Mutating a nanobody against an HTH crp-type domain-containing protein

Target, an HTH crp-type domain-containing protein from Eubacteriales: MLNIVSMKNISLTQKIEFTSKRTTREKLLAYLATEAKKSGSSHFCIPFNRQELADYLSVERSAMSAELSKLRDDGVLKFHKNQFDLL

Starting nanobody: QVQLVESGGGLVQAGASLRLSCAASGSGLNSPGSAMGWYRQAPGKQRELVAAISLSGDDTNYADSVKGRFTISRDRAKNMVYLQMNSLKPEDTAVYYCNFRVIGGYRLLQSWGQGTQVTVSS

In silico complex, binder last:
Amino acid sequence: MLNIVSMKNISLTQKIEFTSKRTTREKLLAYLATEAKKSGSSHFCIPFNRQELADYLSVERSAMSAELSKLRDDGVLKFHKNQFDLL
Amino acid sequence: QVQLVESGGGLVQAGASLRLSCAASGSGLNSPGSAMGWYRQAPGKQRELVAAISLSGDDTNYADSVKGRFTISRDRAKNMVYLQMNSLKPEDTAVYYCNFRVIGGYRLLQSWGQGTQVTVSS
Repeated sequence: MLNIVSMKNISLTQKIEFTSKRTTREKLLAYLATEAKKSGSSHFCIPFNRQELADYLSVERSAMSAELSKLRDDGVLKFHKNQFDLL
Repeated sequence: QVQLVESGGGLVQAGASLRLSCAASGSGLNSPGSAMGWYRQAPGKQRELVAAISLSGDDTNYADSVKGRFTISRDRAKNMVYLQMNSLKPEDTAVYYCNFRVIGGYRLLQSWGQGTQVTVSS
């Protein structure tokens, strides 16, 4: 119980930080950088599908998908479902 | 700061091969989630990805136009990245730029080399 509430509070704090006036691209990049750091790797899985990630970052799904496609087309990353490779 | 120096460009005939080299130096070269790559820019066109390689070397990405002809590789001990360009075509004529990048919080942090000219005559 306490650990679940504490983990929820940490997650809500991260969500509040991501609802700042940052752009969709900035929020997405900050999230991906955090996940790469946590895993110690440029290859990692995230615990969200696209809608869940958009909700977590407080962004529109369509805008987030557009930024992901732009980053992929620029050669910055690859992705498939919840798997990401930072390149 | 990361500094990048390209070499190996030149003028060649269609069908020939060239090998580009990029020497990297500076702090942060081994940052998790970092990558290196080659981009190119022909006159009047936007800079485009050619190939990218992850820090570990395990993940690569190639533009469709170069798949099967170009190979990116790296030597982490020497901080070198290479682009082997085979079966060169006139369409490959461009300035080739070495790139280093890492996501630094809210921004993509990039360093670029000065560029090396590759010219492929028919």

The site spans a target helix carrying E26, L29, A30 and A33, the stretch from D74 to K78, and the chain's end, D85 to L87. Initially, the binder's CDR3 lies against the helix and V76, CDR2 meets K78, D85 and L87, and framework Y39 hydrogen-bonds to the backbone of target D74. Numbering is sequential along each chain.

Structures and binding changes alike are computed, not measured, and reflect how a structure prediction model judges each interface. Every mutation is in the binder. Each candidate is made from, and compared with, the best design so far, called the parent sequence.

1. Would you expect I103E/G105L/R107S to help this binder engage the target? Prediction: No, it should hinder engagement severely. In the parent sequence, I103 rests against target L29, A33 and L86, G105 shares a backbone hydrogen bond with A30, and R107 grazes L29. The candidate cannot be placed reliably on the target. A charge facing that nonpolar patch or added bulk beside the helix could be responsible, but the three effects cannot be separated.

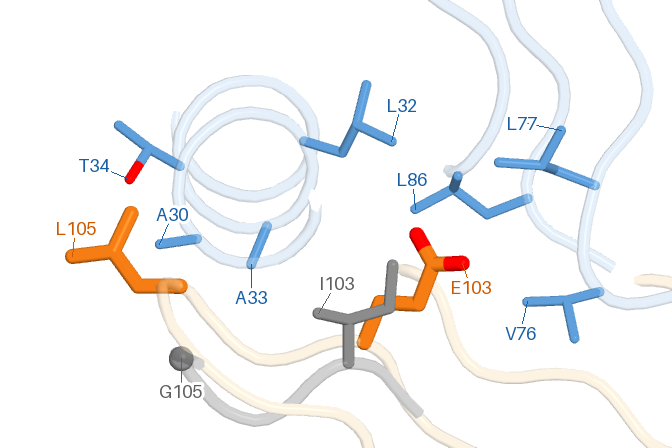
G105L and I103E overlaid on the parent's pose near target A30, A33 and L86, with old side chains gray, new ones orange and target residues blue. These views use one predicted model apiece and draw its polar contacts as dashes; the text follows the consensus of the predictions, so the two can differ.

2. Does D59S make this binder stickier to the target? Prediction: Yes, stickier. D59 in CDR2 holds a negative charge close to target D85. Serine stays in contact and forms a hydrogen bond with D85, so relief of the repulsion probably explains the gain. It comes despite the loss of binder G105's backbone bond to A30. D59S joins the parent sequence.

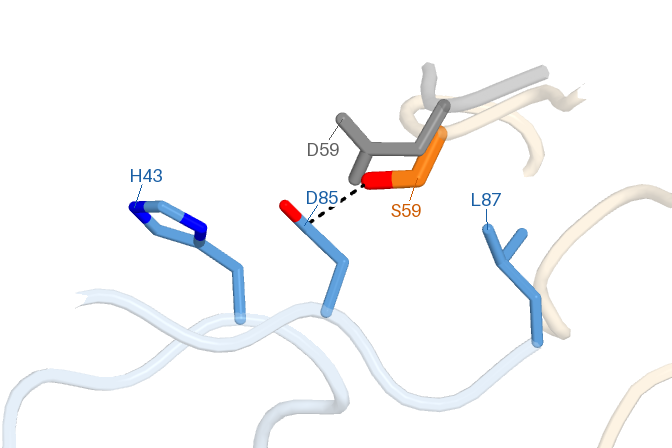
D59S with target H43, D85 and L87.

3. Is R101H deleterious to binding of the target? Prediction: Yes, strongly deleterious. R101 in CDR3 touches target V76 and L87 and hydrogen-bonds to the backbones of G75 and L87. The shorter histidine keeps all of this except the G75 bond, while binder G105 regains its bond to A30. The missing G75 bond may matter in this parent, though the contact changes look small for so large a drop. R101 stays for now.

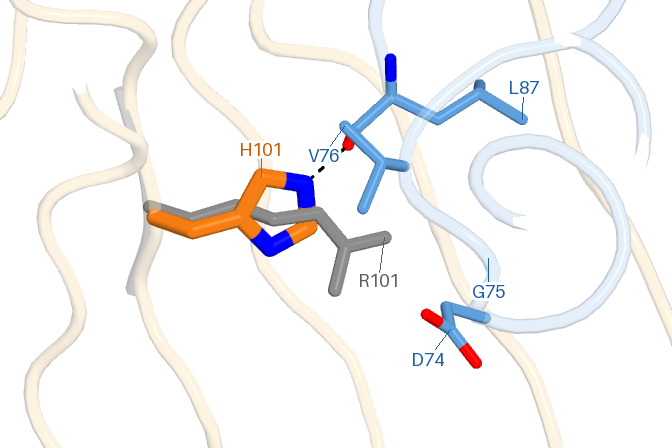
R101H with target G75, V76 and L87.

4. Would you expect G33R/T60R/Y106K to help this binder engage the target? Prediction: No, it should hinder engagement greatly. Binder G33 only skims target S42 and L86, T60 bonds to K78 through its backbone, and Y106 lies against R22, E26 and A30 while hydrogen-bonding to E17. No trustworthy complex emerges for the candidate. Three new positive charges may suit a surface bearing R22, K37 and K78 poorly, but no single mutation can be blamed.

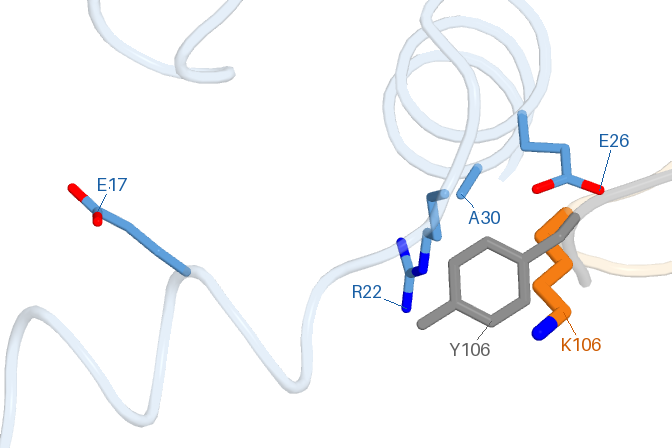
Y106K with target E17, R22, E26 and A30.

5. Does A35M/R101I/I103W make this binder stickier to the target? Prediction: No, far less sticky. Binder A35 and R101 both touch target L87, and I103 sits against L29, A33 and L86. The candidate's placement is too uncertain to show new contacts. Methionine and tryptophan may crowd these spots, and an isoleucine side chain cannot make arginine's hydrogen bonds. The parent sequence is kept.

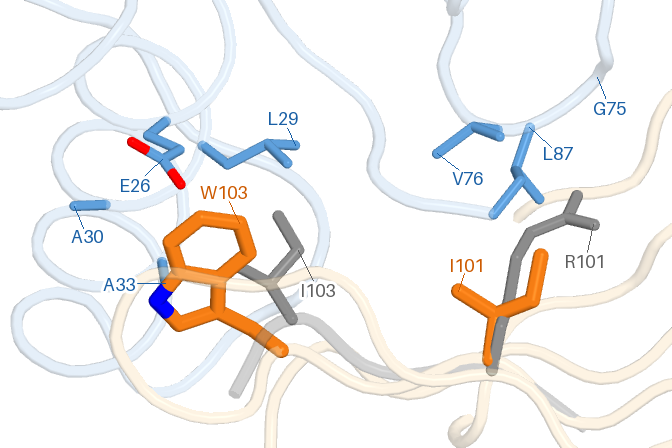
I103W and R101I overlaid on the parent's pose near target L29, A33, V76 and L87.

6. Is A35W deleterious to binding of the target? Prediction: Yes, highly deleterious. The methyl group of A35, in CDR1, already reaches target L87. With tryptophan there, the model finds no dependable binding arrangement. The likely reason is that a large ring system has no room beside L87, so the mutation is dropped.

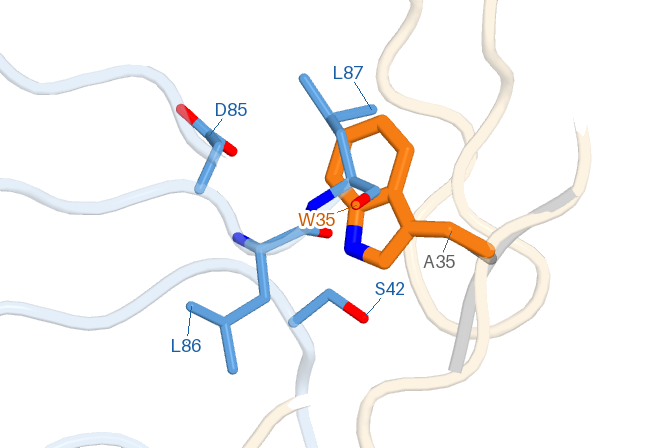
A35W overlaid on the parent's pose near target S42, L86 and L87.

7. Would you expect A35I to help this binder engage the target? Prediction: No, it should hinder engagement sharply. Isoleucine is smaller than tryptophan and chemically a natural partner for target L87, yet the complex again becomes uncertain. Together, the two single mutations suggest that size limits position 35, however hydrophobic the newcomer. Alanine remains.

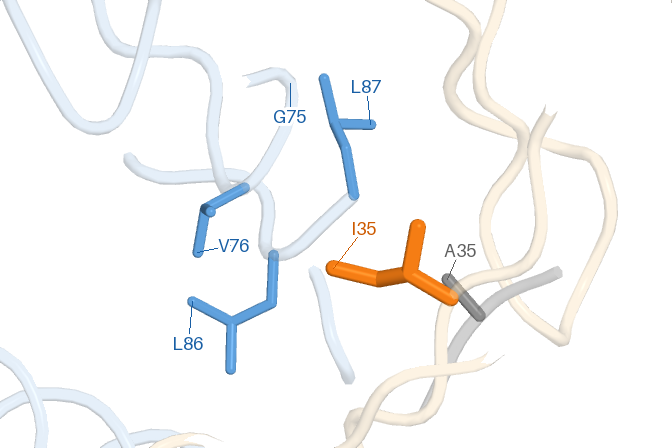
A35I with target V76, L86 and L87.

8. Does A35G/S54N/Q110R make this binder stickier to the target? Prediction: Yes, stickier. G35 retains only a faint contact with target L87, while N54 in CDR2 lies against it more fully than serine does. R110 in CDR3 brushes D74 and V76, where glutamine has no lasting contact. Elsewhere, binder A52 meets target G75 and binder L108 meets L29, though I103 leaves L86. Glycine may let the surfaces settle together, but the credit belongs to the set, and all three are carried forward.

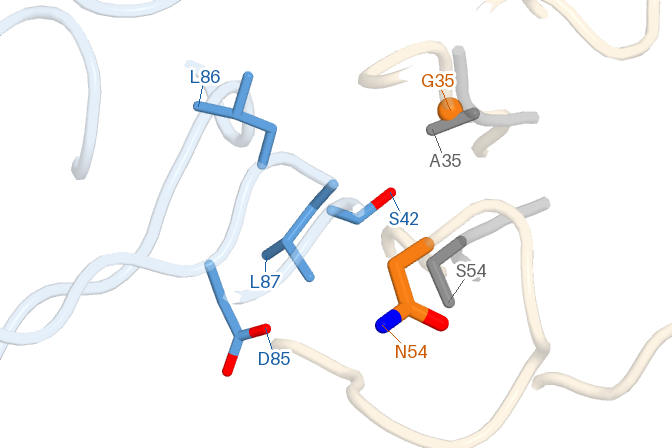
S54N and A35G with target S42, D85, L86 and L87.

9. Is S59K deleterious to binding of the target? Prediction: Yes, deleterious. Lysine might be expected to pair with target D85, but it only touches that residue, replacing serine's hydrogen bond with no salt bridge. Binder A52 and L108 also lose their contacts with G75 and L29. Target K78 is nearby, so a charge of either sign at position 59 may meet a like charge. Serine stays.

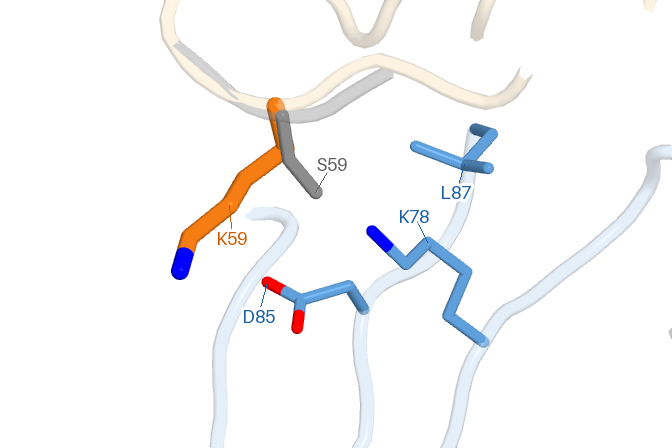
S59K with target K78, D85 and L87.

10. Would you expect Y106M to help this binder engage the target? Prediction: No, it should hinder engagement. Y106 in CDR3 covers target R22, E26 and A30, whereas methionine reaches only the first two. The binder's A52 and L108 lose G75 and L29, and gains by its S59, I103 and G105 do not compensate. The broad aromatic ring probably covers this helix face better than a flexible chain, and it is retained.

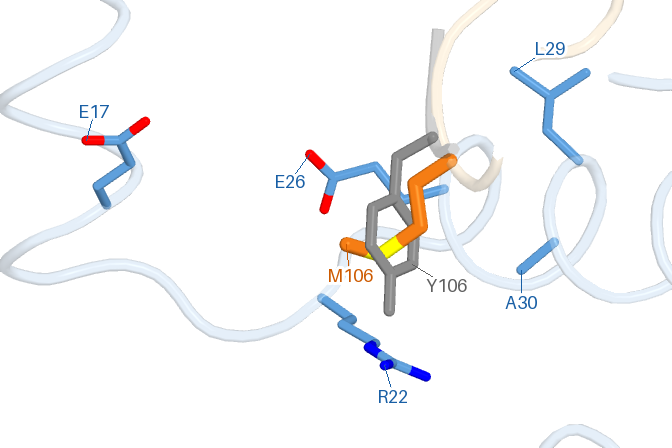
Y106M with target R22, E26 and A30.

11. Does P32I make this binder stickier to the target? Prediction: Yes, stickier. P32 in CDR1 only grazes target A36 and K37. Isoleucine nestles against A36, G40 and S41, where the helix gives way to a loop. These small residues appear to leave room for a branched nonpolar side chain, and removing proline may also free the binder's backbone. P32I enters the parent sequence.

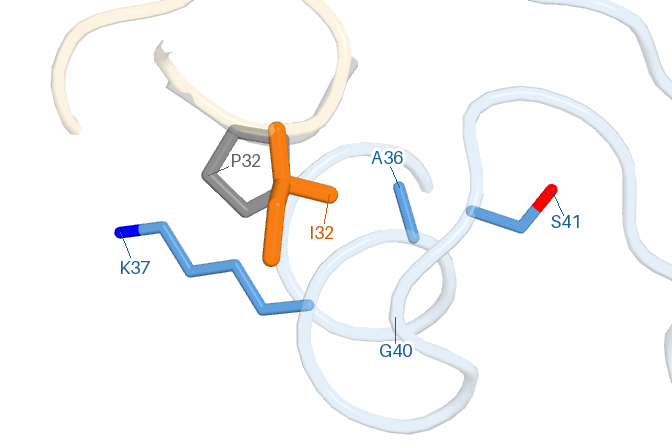
P32I with target A36, K37, G40 and S41.

12. Is A52S/L55W/G105N deleterious to binding of the target? Prediction: Yes, severely deleterious. In CDR2, S52 trades alanine's close fit against target G75 and L87 for a hydrogen bond to the G75 backbone. W55 merely skims G40 and S42, little more than leucine's light touch on S42. N105 loses glycine's slight contact with L29 and A30, and binder L108 leaves L29. Lost nonpolar contact may outweigh the new bond, though the individual contributions are unknown. None is kept.

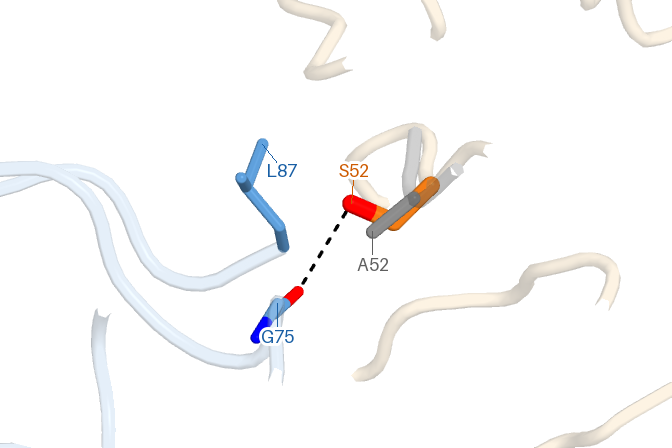
A52S with target G75 and L87.

13. Would you expect N54L/L108F/R110G to help this binder engage the target? Prediction: No, it should hinder engagement badly. In the parent sequence, N54 lies against target L87, L108 touches L29 and V76, and R110 now makes both a salt bridge with D74 and a hydrogen bond to its backbone. The candidate has no reliable position on the target. Glycine gives up both D74 interactions and phenylalanine may crowd its spot, but neither is tested alone. The parent sequence stands.

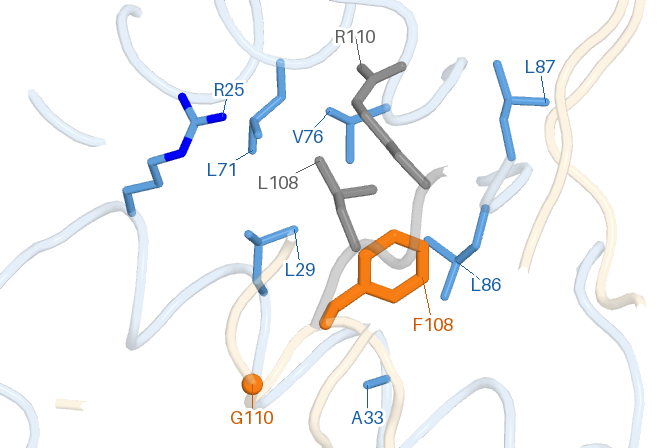
L108F and R110G with target residues including L29, V76 and L87.

14. Does G33L/L55H/R101H make this binder stickier to the target? Prediction: Yes, stickier. Binder L33 rests against target A33 and K37, where glycine offers only faint contact with S42 and L86. H55 has no persistent contact, and H101 keeps the bond to the L87 backbone but leaves V76. Binder N54 gains a hydrogen bond to S42 and I103 regains L86, while L108 loses L29. R101H alone is strongly unfavorable in candidate 3, but this parent's arginine already lacks the G75 bond, so it may have less to lose. The new leucine contact may also compensate. All three are carried forward, with none individually credited.

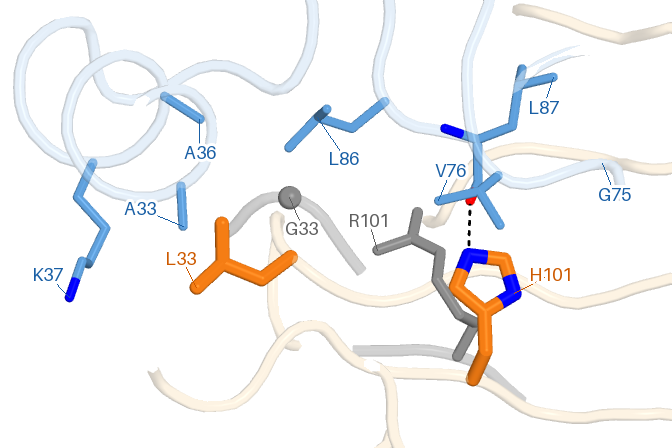
R101H and G33L with target A33, K37, V76 and L87.

15. Is R110W deleterious to binding of the target? Prediction: No, it is roughly neutral. Arginine's hydrogen bond to the backbone of target D74 gives way to tryptophan's contact with V76, and binder L108 recovers L29. The nonpolar gains seem to balance the polar loss. With no clear advantage, the parent sequence keeps R110.

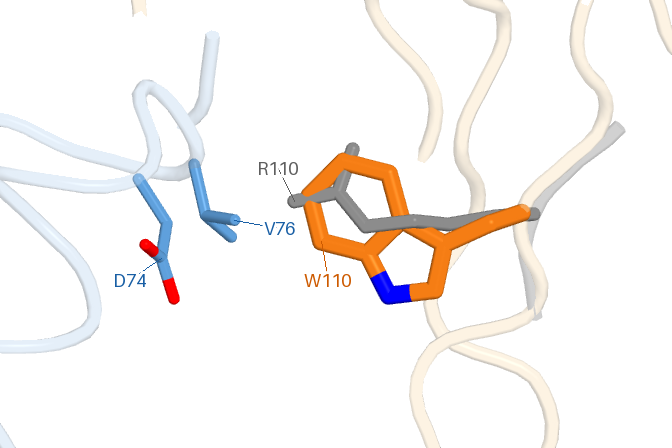
R110W with target D74 and V76.

16. Would you expect S59I to help this binder engage the target? Prediction: No, engagement seems unaffected. Serine here hydrogen-bonds to target K78 and D85, while isoleucine leans on D85 and L87. Those bonds are evidently replaceable, which supports the inference that avoiding charge matters most at position 59. Serine is retained.

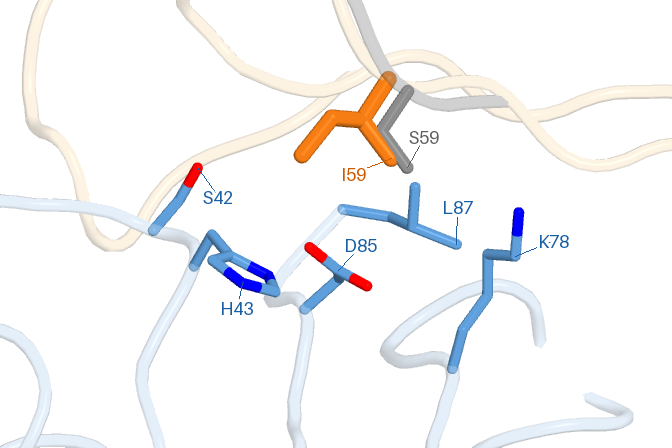
S59I with target K78, D85 and L87.

17. Does I103E make this binder stickier to the target? Prediction: No, much less sticky. I103 in CDR3 fits against target L29, A33 and L86. Glutamate still reaches L29 and A33 but loses L86, and it brings a charge to a nonpolar patch with no partner to offset it. The cost of shedding water from that charge probably explains the drop, and may contribute in candidate 1 too. Isoleucine stays.

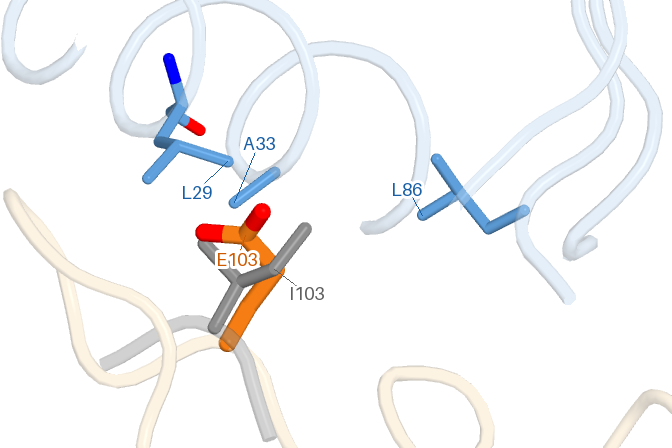
I103E with target L29, A33 and L86.

The best design overall is candidate 14, which differs from the start by P32I/G33L/A35G/S54N/L55H/D59S/R101H/Q110R. Its interface is modelled with confidence, and its predicted binding is far better than that of the starting nanobody.

Final sequence: QVQLVESGGGLVQAGASLRLSCAASGSGLNSILSGMGWYRQAPGKQRELVAAINHSGDSTNYADSVKGRFTISRDRAKNMVYLQMNSLKPEDTAVYYCNFHVIGGYRLLRSWGQGTQVTVSS

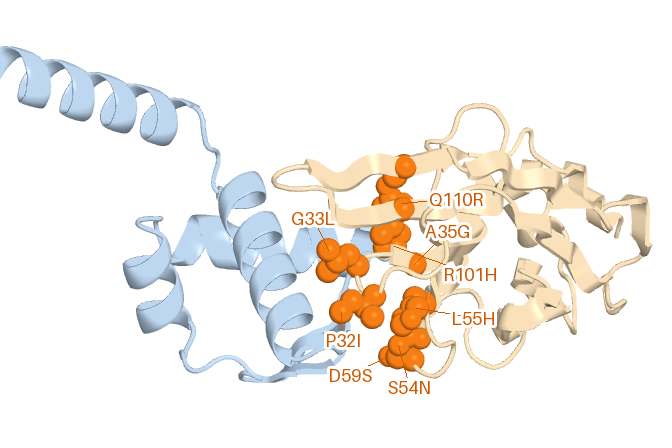
The whole final complex, with the target pale blue, the binder pale orange and side chains that differ from the start as orange spheres.

What does this target want from a binder? Along its helix, the predictions favor nonpolar coverage: binder I103 against target L29, A33 and L86, aromatic Y106 across R22, E26 and A30, and I32 against A36, G40 and S41. Binder L33 extends that coverage, though its benefit is not isolated. Beside target L87, they favor a very small residue at position 35, and the best design also keeps a compact A52 there.

At position 59, between target K78 and D85, they favor an uncharged side chain, with serine and isoleucine about equal. The final model adds hydrogen bonds from binder Y39 and R110 to the D74 backbone, N54 to S42, T60's backbone to K78, and H101 to the L87 backbone. Position 110 accepts arginine or tryptophan, while histidine at 101 depends on the surrounding sequence. The predictions argue against bulk at 35, a charge of either sign at 59, an acid at 103, and trading the ring at 106 for methionine.